# A nanobody against a Microbulbifer DUF2218 protein

The surface this binder covers is built mostly from beta strands and neighbouring loops, with charged side chains lying among aromatic ones. It belongs to a DUF2218 domain-containing protein from an unclassified Microbulbifer, and the binder is a nanobody of 115 residues. All structures and binding outcomes here are computed, and none is measured.

Target sequence: MSTINKVEAEHDSQFLAFSTVIHIDSQKMIRRLCKHFAHKVNARWSSERGHIEFDMGFCDMNGSGDQLDLRCGANSGAELKEIIDCIDSHFLRFAKGVECSPQWNLMNS

Starting nanobody: QVQLQESGGGLVQPGGSLRLSCAASGSTSSIFNMGWYRQPPGKQREWVATITKKGRTFYADSVKGRFAISRDNAKNTVYLQMNDLKPEDTAVYYCNAFTPDGWSWGQGTQVTVSS

Folding the sequences together gives this model.
Amino acid sequence: MSTINKVEAEHDSQFLAFSTVIHIDSQKMIRRLCKHFAHKVNARWSSERGHIEFDMGFCDMNGSGDQLDLRCGANSGAELKEIIDCIDSHFLRFAKGVECSPQWNLMNS
Amino acid sequence: QVQLQESGGGLVQPGGSLRLSCAASGSTSSIFNMGWYRQPPGKQREWVATITKKGRTFYADSVKGRFAISRDNAKNTVYLQMNDLKPEDTAVYYCNAFTPDGWSWGQGTQVTVSS
Repeated sequence: MSTINKVEAEHDSQFLAFSTVIHIDSQKMIRRLCKHFAHKVNARWSSERGHIEFDMGFCDMNGSGDQLDLRCGANSGAELKEIIDCIDSHFLRFAKGVECSPQWNLMNS
Repeated sequence: QVQLQESGGGLVQPGGSLRLSCAASGSTSSIFNMGWYRQPPGKQREWVATITKKGRTFYADSVKGRFAISRDNAKNTVYLQMNDLKPEDTAVYYCNAFTPDGWSWGQGTQVTVSS
């Protein structure tokens, strides 16, 4: 089941999503994502924490060794989908040697 | 570590207003963002609003136009102004912060909207 179906099935009122990815080097992934986006937007990180402030929303990254928790929010379902798609595409590029991608769960509002 | 303390909850009639406060203490200089979640009786916790370090605000669809999140950086305090309250807004409201130590949560404050 794709993340697009989950967002659409929960209607336009679902503007926050979270994902937990296991078996990943969380510090390395946080650094790569945040460094990449820092060229365009406000991105800040420390070893196991990262935050990206997009124009249309945000992405929080909380690492614990081999586990990475992601939380994305926006002001609309369409904007949330854009952020999720953006994170997914870069995640797959940076996850060399690891076959995983985020599986997103939506949080009702 | 960051500690969060909510206040301002209570009983209010439909159409009324309340302002919730969340004071942050401890290692507050590096907080990435703060926000509010709520748990209605018998339901899952749900997101209400987030304010980022740059002051951008994001709201759940159900509260847009009625609730306003704001921040006083000098006091390390985030507010949730709740107007035009409805019975559906009855919940325990939780403050949340994303910090270098991870996500931190307050203990919650009860808001009850009833005649």

Numbering runs sequentially along each chain and follows no antibody scheme. Every swap is in the binder, and each round is compared with the best design so far.

## Round 1: S30→G/F58→V/F98→L

Does S30→G/F58→V/F98→L make the binder stick better? No, predicted binding is far worse, and the starting design stays.

S30 in CDR1 has no lasting target contact. The binder's F58 in CDR2 lies against target M56, G57, F58, A74 and N75, while F98 in CDR3 covers target R49, D60, M61 and N62. The variant cannot be placed reliably. Shrinking both rings plausibly removes too much contact surface, though no swap is isolated.

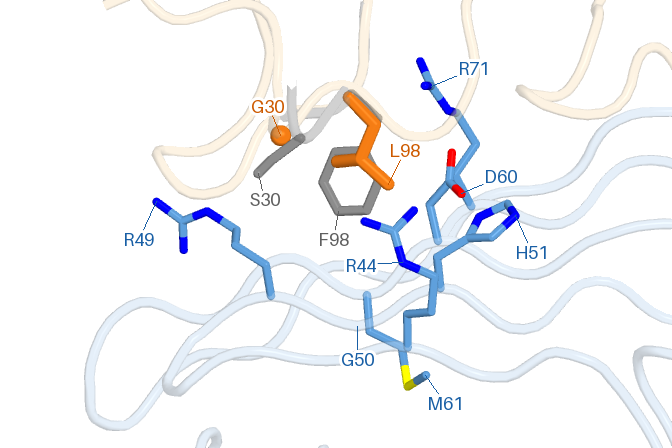
F98→L and S30→G are laid onto the earlier pose near target R44, R49, H51 and D60, with old side chains gray, new ones orange and target residues blue. Here and below, any dashes link polar atoms that lie close in one sampled model; the discussion ignores those that don't recur across predictions.

## Round 2: T99→S

Will T99→S let the binder engage the target more strongly? Yes, more strongly in the prediction, and the swap is carried forward.

Threonine and serine both only graze target R49 from this CDR3 position, and the backbone of binder D101 loses its hydrogen bond to R49. The contacts do not explain the gain.

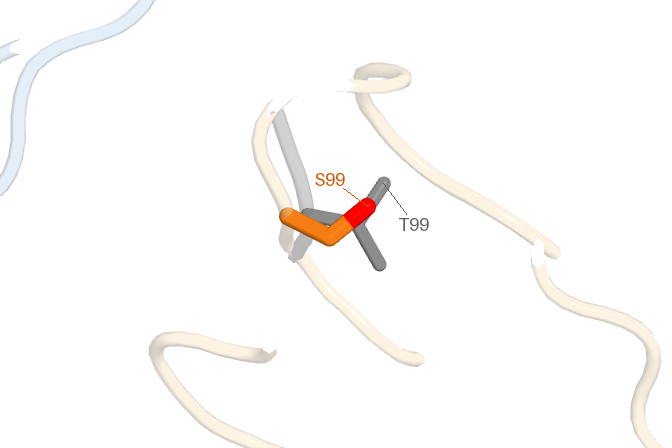
T99→S is shown, with no target residue close enough to draw.

## Round 3: G102→D

If the best design so far acquires G102→D, which way does binding move? Sharply downward, by prediction, so the swap is dropped.

G102 in CDR3 brushes target R49 and N62. Aspartate might seem a good partner for the arginine, yet no dependable complex emerges. The position may have little room, or may need glycine's backbone freedom.

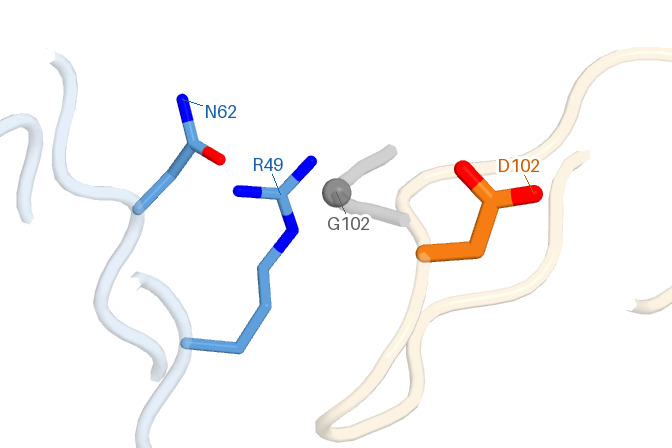
G102→D is shown beside target R49 and N62.

## Round 4: R56→S/F58→Y/G102→Y

Does R56→S/F58→Y/G102→Y reduce the binder's hold? Yes, the modelled hold is greatly reduced, and the swaps are discarded.

R56 in CDR2 forms salt bridges with target E53 and D55 and a hydrogen bond to the backbone of target F54. Serine has neither that charge nor that reach. With a hydroxyl also added at binder position 58 and a ring at 102, the pose becomes uncertain and the blame cannot be divided.

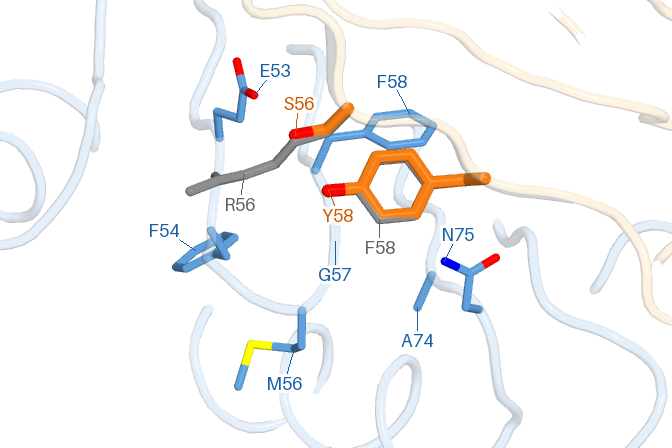
F58→Y and R56→S are laid onto the earlier pose near target E53, F54, F58 and N75.

## Round 5: T52→N/Y59→H/F98→Y

How is the outcome of T52→N/Y59→H/F98→Y best described? Predicted binding is severely impaired, so nothing is kept.

In CDR2, T52 hydrogen-bonds to target E53, and the backbone of Y59 bonds to target N75. The variant has no trustworthy placement. Asparagine may misalign the bond to E53, or tyrosine at 98 may crowd the area around target D60, but these remain guesses.

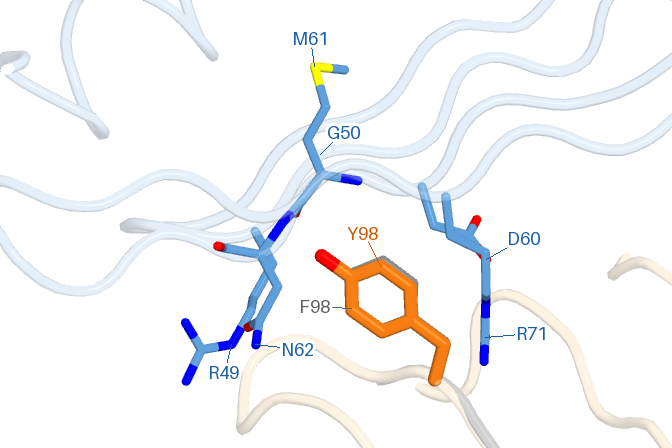
F98→Y is laid onto the earlier pose near target R49, D60, M61 and N62.

## Round 6: Y59→L

Does Y59→L make the binder stick better? No, computed binding is far worse, and tyrosine stays.

Leucine keeps the backbone bond to target N75, and binder W47 gains contact with target A74. However, binder T57 loses its own backbone bond to N75, binder F58 leaves target F58, and binder K54 leaves target E53. The tyrosine probably helps hold CDR2 in shape.

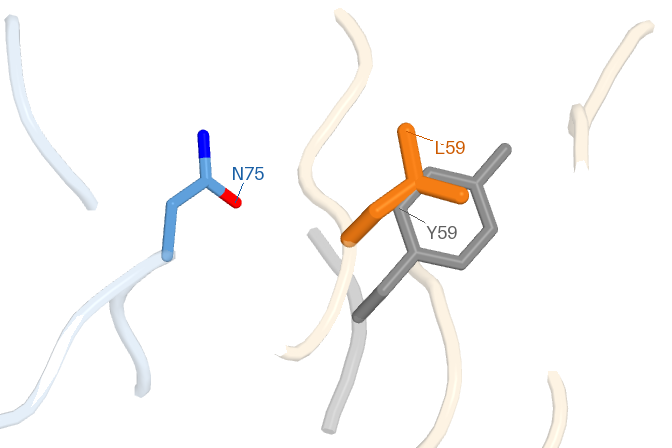
Y59→L is shown beside target N75.

## Round 7: F58→Y

Will F58→Y let the binder engage more strongly? No, it is predicted to bind about as strongly, and phenylalanine is retained.

Tyrosine still rests against target G57, F58, A74 and N75, giving up only M56. Either ring seems to serve, which points to the other swaps, or the combination, as the trouble in round 4.

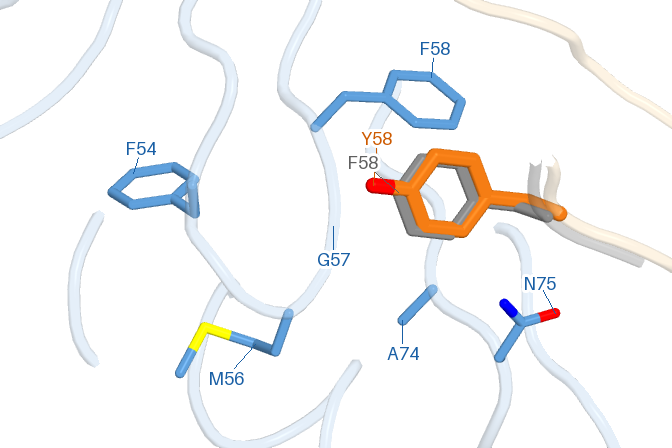
F58→Y is shown among target M56, G57, F58, A74 and N75.

## Round 8: N33→S/F98→L/G102→L

Where does binding go with N33→S/F98→L/G102→L? Steeply downward in the model, and the swaps are set aside.

N33 in CDR1 hydrogen-bonds to target D60, which F98 also touches. Both side chains shrink while position 102 gains bulk, and no convincing pose remains. Any of these changes could be responsible.

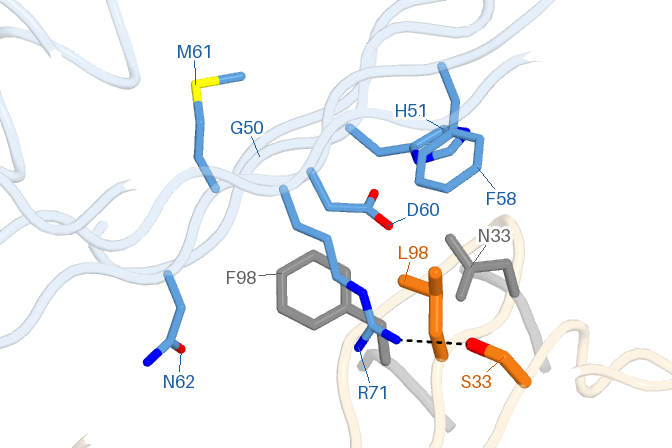
F98→L and N33→S are shown near target H51, D60, M61 and N62.

## Round 9: T50→D

Does T50→D loosen the binder's hold? Yes, the expected hold is much weaker, so threonine remains.

T50 in CDR2 sits against target F58. With aspartate, the binder cannot be positioned with any certainty. A carboxylate is costly to strip of water, and an aromatic neighbour probably offers little in return.

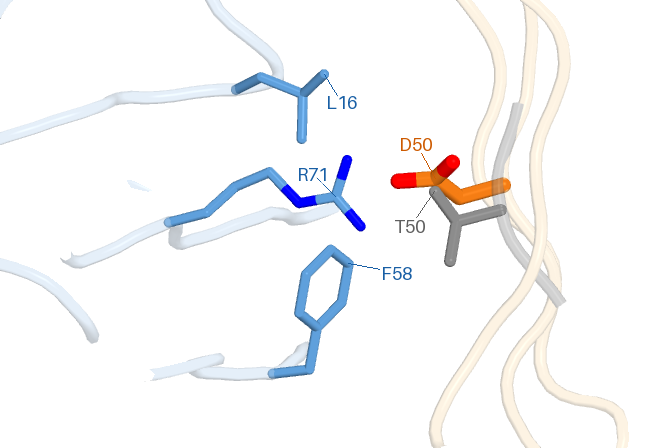
T50→D is shown near target L16, F58 and R71.

## Round 10: N96→S

What does N96→S do to binding? It is predicted to impair it badly, and is left behind.

N96 in CDR3 hydrogen-bonds to target R71, as does framework Y37. The serine variant yields no reliable complex. Serine can also accept a hydrogen bond, but it may be too short to reach this one.

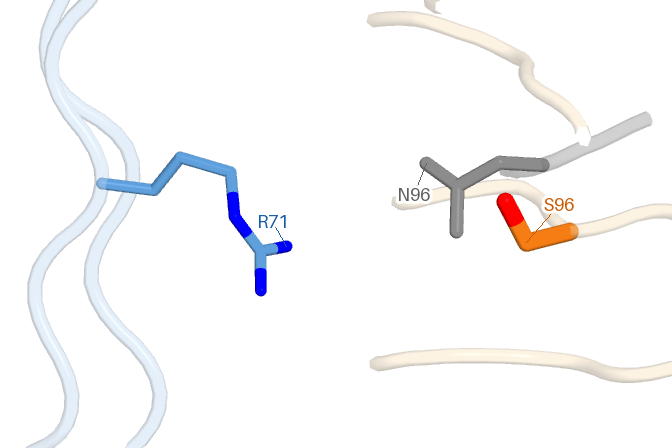
N96→S is shown beside target R71.

## Round 11: F32→T/K54→R/R56→H

Does F32→T/K54→R/R56→H help the binder stick? No, modelled binding is far worse, and none is adopted.

F32 in CDR1 leans on target R44 and H51, K54 in CDR2 meets target N42 and E53, and R56 pairs with target E53 and D55. The variant's placement is unresolved. Losing the ring or the salt bridges could account for this, since histidine is short and mostly uncharged.

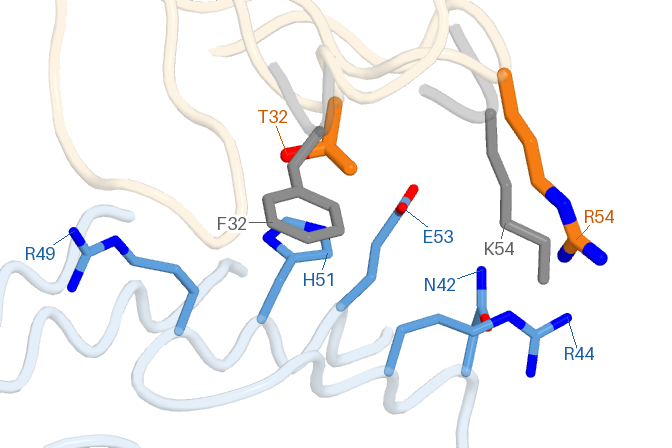
F32→T and K54→R are laid onto the earlier pose near target N42, R44, H51 and E53.

## Round 12: F32→W

Will F32→W let the binder engage more strongly? Yes, according to the prediction, and it joins T99→S in the best design so far.

Tryptophan keeps the contacts with target R44 and H51 and extends to W45, R49 and G50. Broad aromatic faces suit arginine and histidine neighbours, and the extra coverage apparently outweighs a lost hydrogen bond between the backbone of binder P100 and target R49.

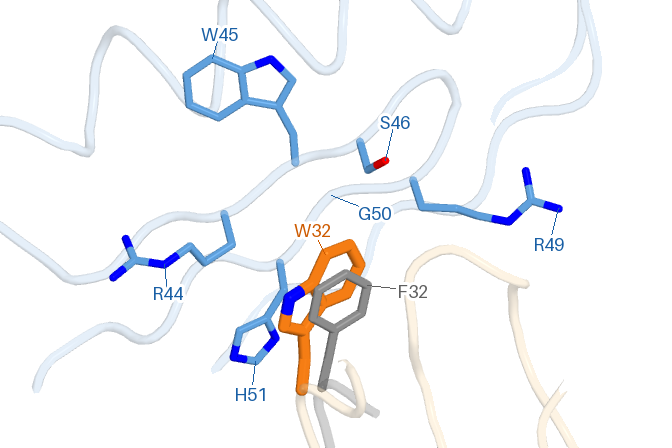
F32→W is shown among target R44, W45, R49, G50 and H51.

## Round 13: T57→I/Y59→E/G102→P

Which way would T57→I/Y59→E/G102→P move binding? Far downward, as computed, so the swaps are not kept.

T57 and Y59 both bond to target N75 through their backbones, and the variant has no credible pose. Removing the tyrosine may unsettle CDR2, and proline may restrict CDR3, but the effects cannot be separated.

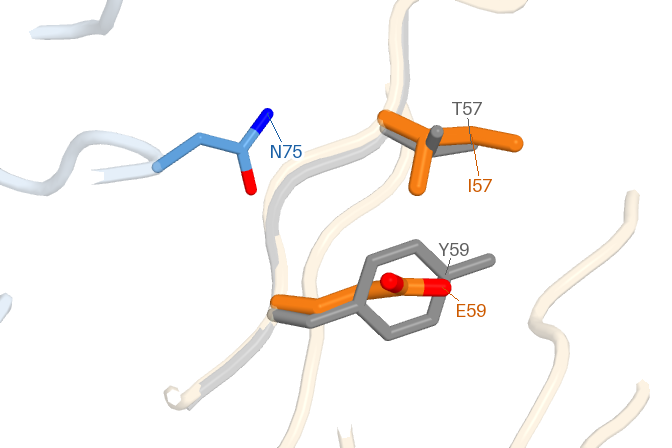
Y59→E and T57→I are laid onto the earlier pose near target N75.

## Round 14: K53→V

Does K53→V reduce the binder's hold? No, the predicted hold is about the same, and lysine stays.

By now K53 in CDR2 makes no consistent target contact. Valine lightly touches target N42 and E53, and binder W47 picks up target M107. This side chain seems to contribute little either way.

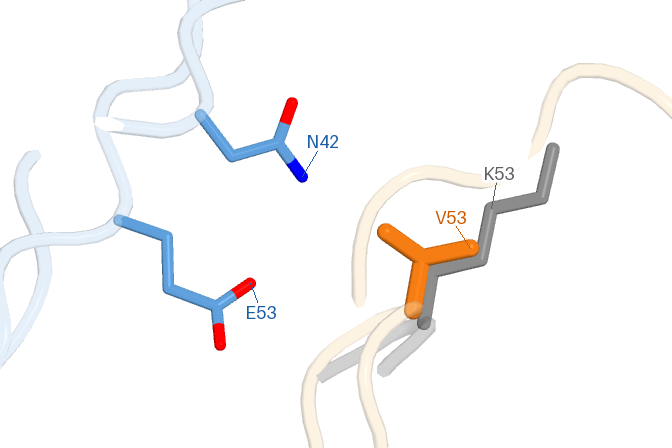
K53→V is shown near target N42 and E53.

## Round 15: G102→K

How does binding respond to G102→K? It is heavily impaired in the prediction, and glycine is kept.

Lysine replaces the light contact with target R49 and N62, and the complex can no longer be modelled reliably. Since aspartate fares similarly, size or backbone shape is a likelier cause than the sign of the charge.

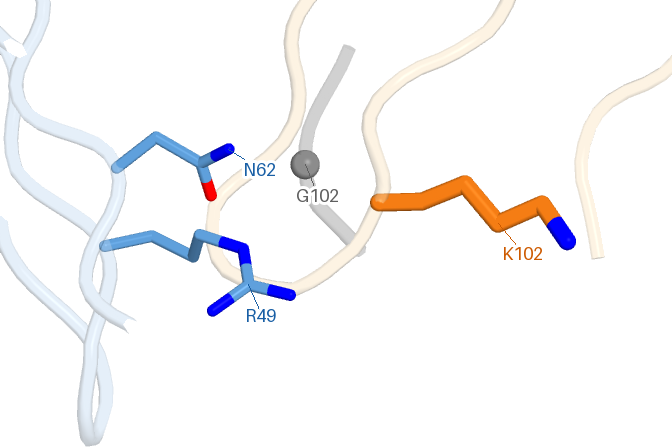
G102→K is laid onto the earlier pose beside target R49 and N62.

## Round 16: N33→T/M34→T/K54→T

Does N33→T/M34→T/K54→T make the binder stick better? Yes, predicted binding improves, and all three are carried forward.

T33 keeps the hydrogen bond to target D60 but no longer rests on H51. Position 34 in CDR1 stays out of steady contact. T54 gives up target N42 and gains a hydrogen bond to E53.

Elsewhere, binder W47 forms a backbone-to-backbone bond with target N108, and binder R56 trades its salt bridge with target D55 for a bond to that residue's backbone. Binder W103 shifts from target D69 to D60, and binder F58 loses target M56. The new hydrogen bonds may help, but no single swap can take the credit.

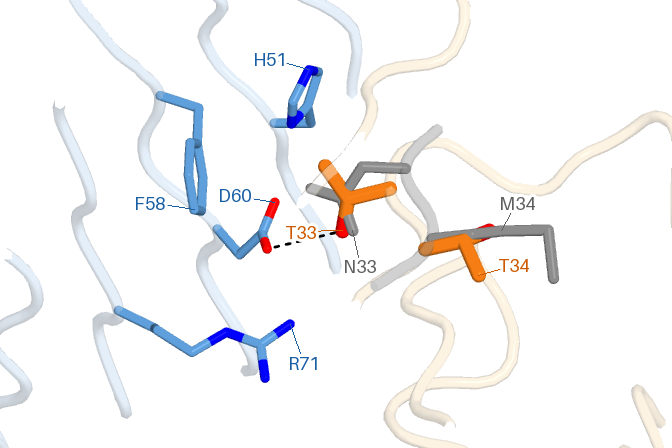
N33→T and M34→T are shown near target H51, F58, D60 and R71.

## Round 17: T57→R/Y59→L/G102→A

Will T57→R/Y59→L/G102→A let the binder engage more strongly? No, less strongly by prediction, and the swaps are dropped.

Both backbone bonds to target N75 disappear: R57 only skims N75, and L59 skims target F15. A102 grazes target R49, while the backbones of binder P100 and D101 gain bonds to target S46 and R49 respectively. The loosened grip on N75 is a plausible cause, although no swap is isolated.

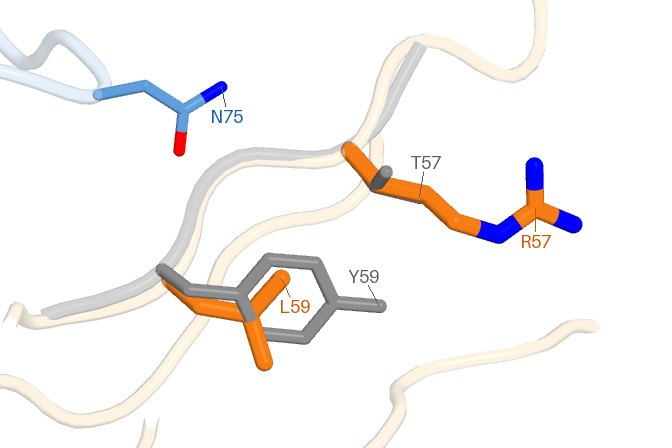
Y59→L and T57→R are shown near target N75.

## The resulting design

The best design overall comes from round 16 and carries F32→W/N33→T/M34→T/K54→T/T99→S. It is predicted to bind far better than the start, with a confidently modelled interface.

Final nanobody: QVQLQESGGGLVQPGGSLRLSCAASGSTSSIWTTGWYRQPPGKQREWVATITKTGRTFYADSVKGRFAISRDNAKNTVYLQMNDLKPEDTAVYYCNAFSPDGWSWGQGTQVTVSS

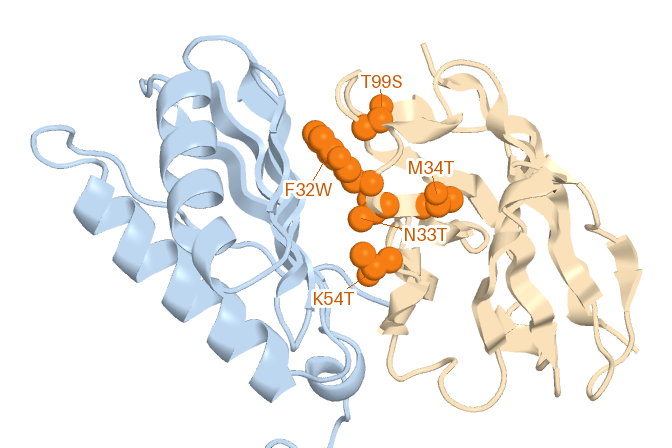
The whole final complex shows the target in pale blue and the binder in pale orange, with side chains that differ from the start as orange spheres.

## What this target wants

The predictions favor aromatic cover: tryptophan at binder position 32 over target R44, R49 and H51, and phenylalanine or tyrosine at 58 near target F58 and A74. Binder F98 and W103 cover the area around target D60 and N62, though neither is varied alone.

The favored design meets the target's charges largely with neutral hydrogen-bonding side chains: T33 for target D60, T52 and T54 for target E53, and Y37 and N96 for target R71. Binder R56 bonds to the backbone of target F54 and D55, and Y59 appears to support the backbone bonds from CDR2 to target N75. Position 53 accepts lysine or valine, and serine is preferred to threonine at 99 for reasons the contacts leave open.

The predictions argue against aspartate at binder position 50, shortening N96 to serine, and replacing Y59 with leucine. They also favor leaving G102 alone, since every variant that changes it is predicted to bind less well.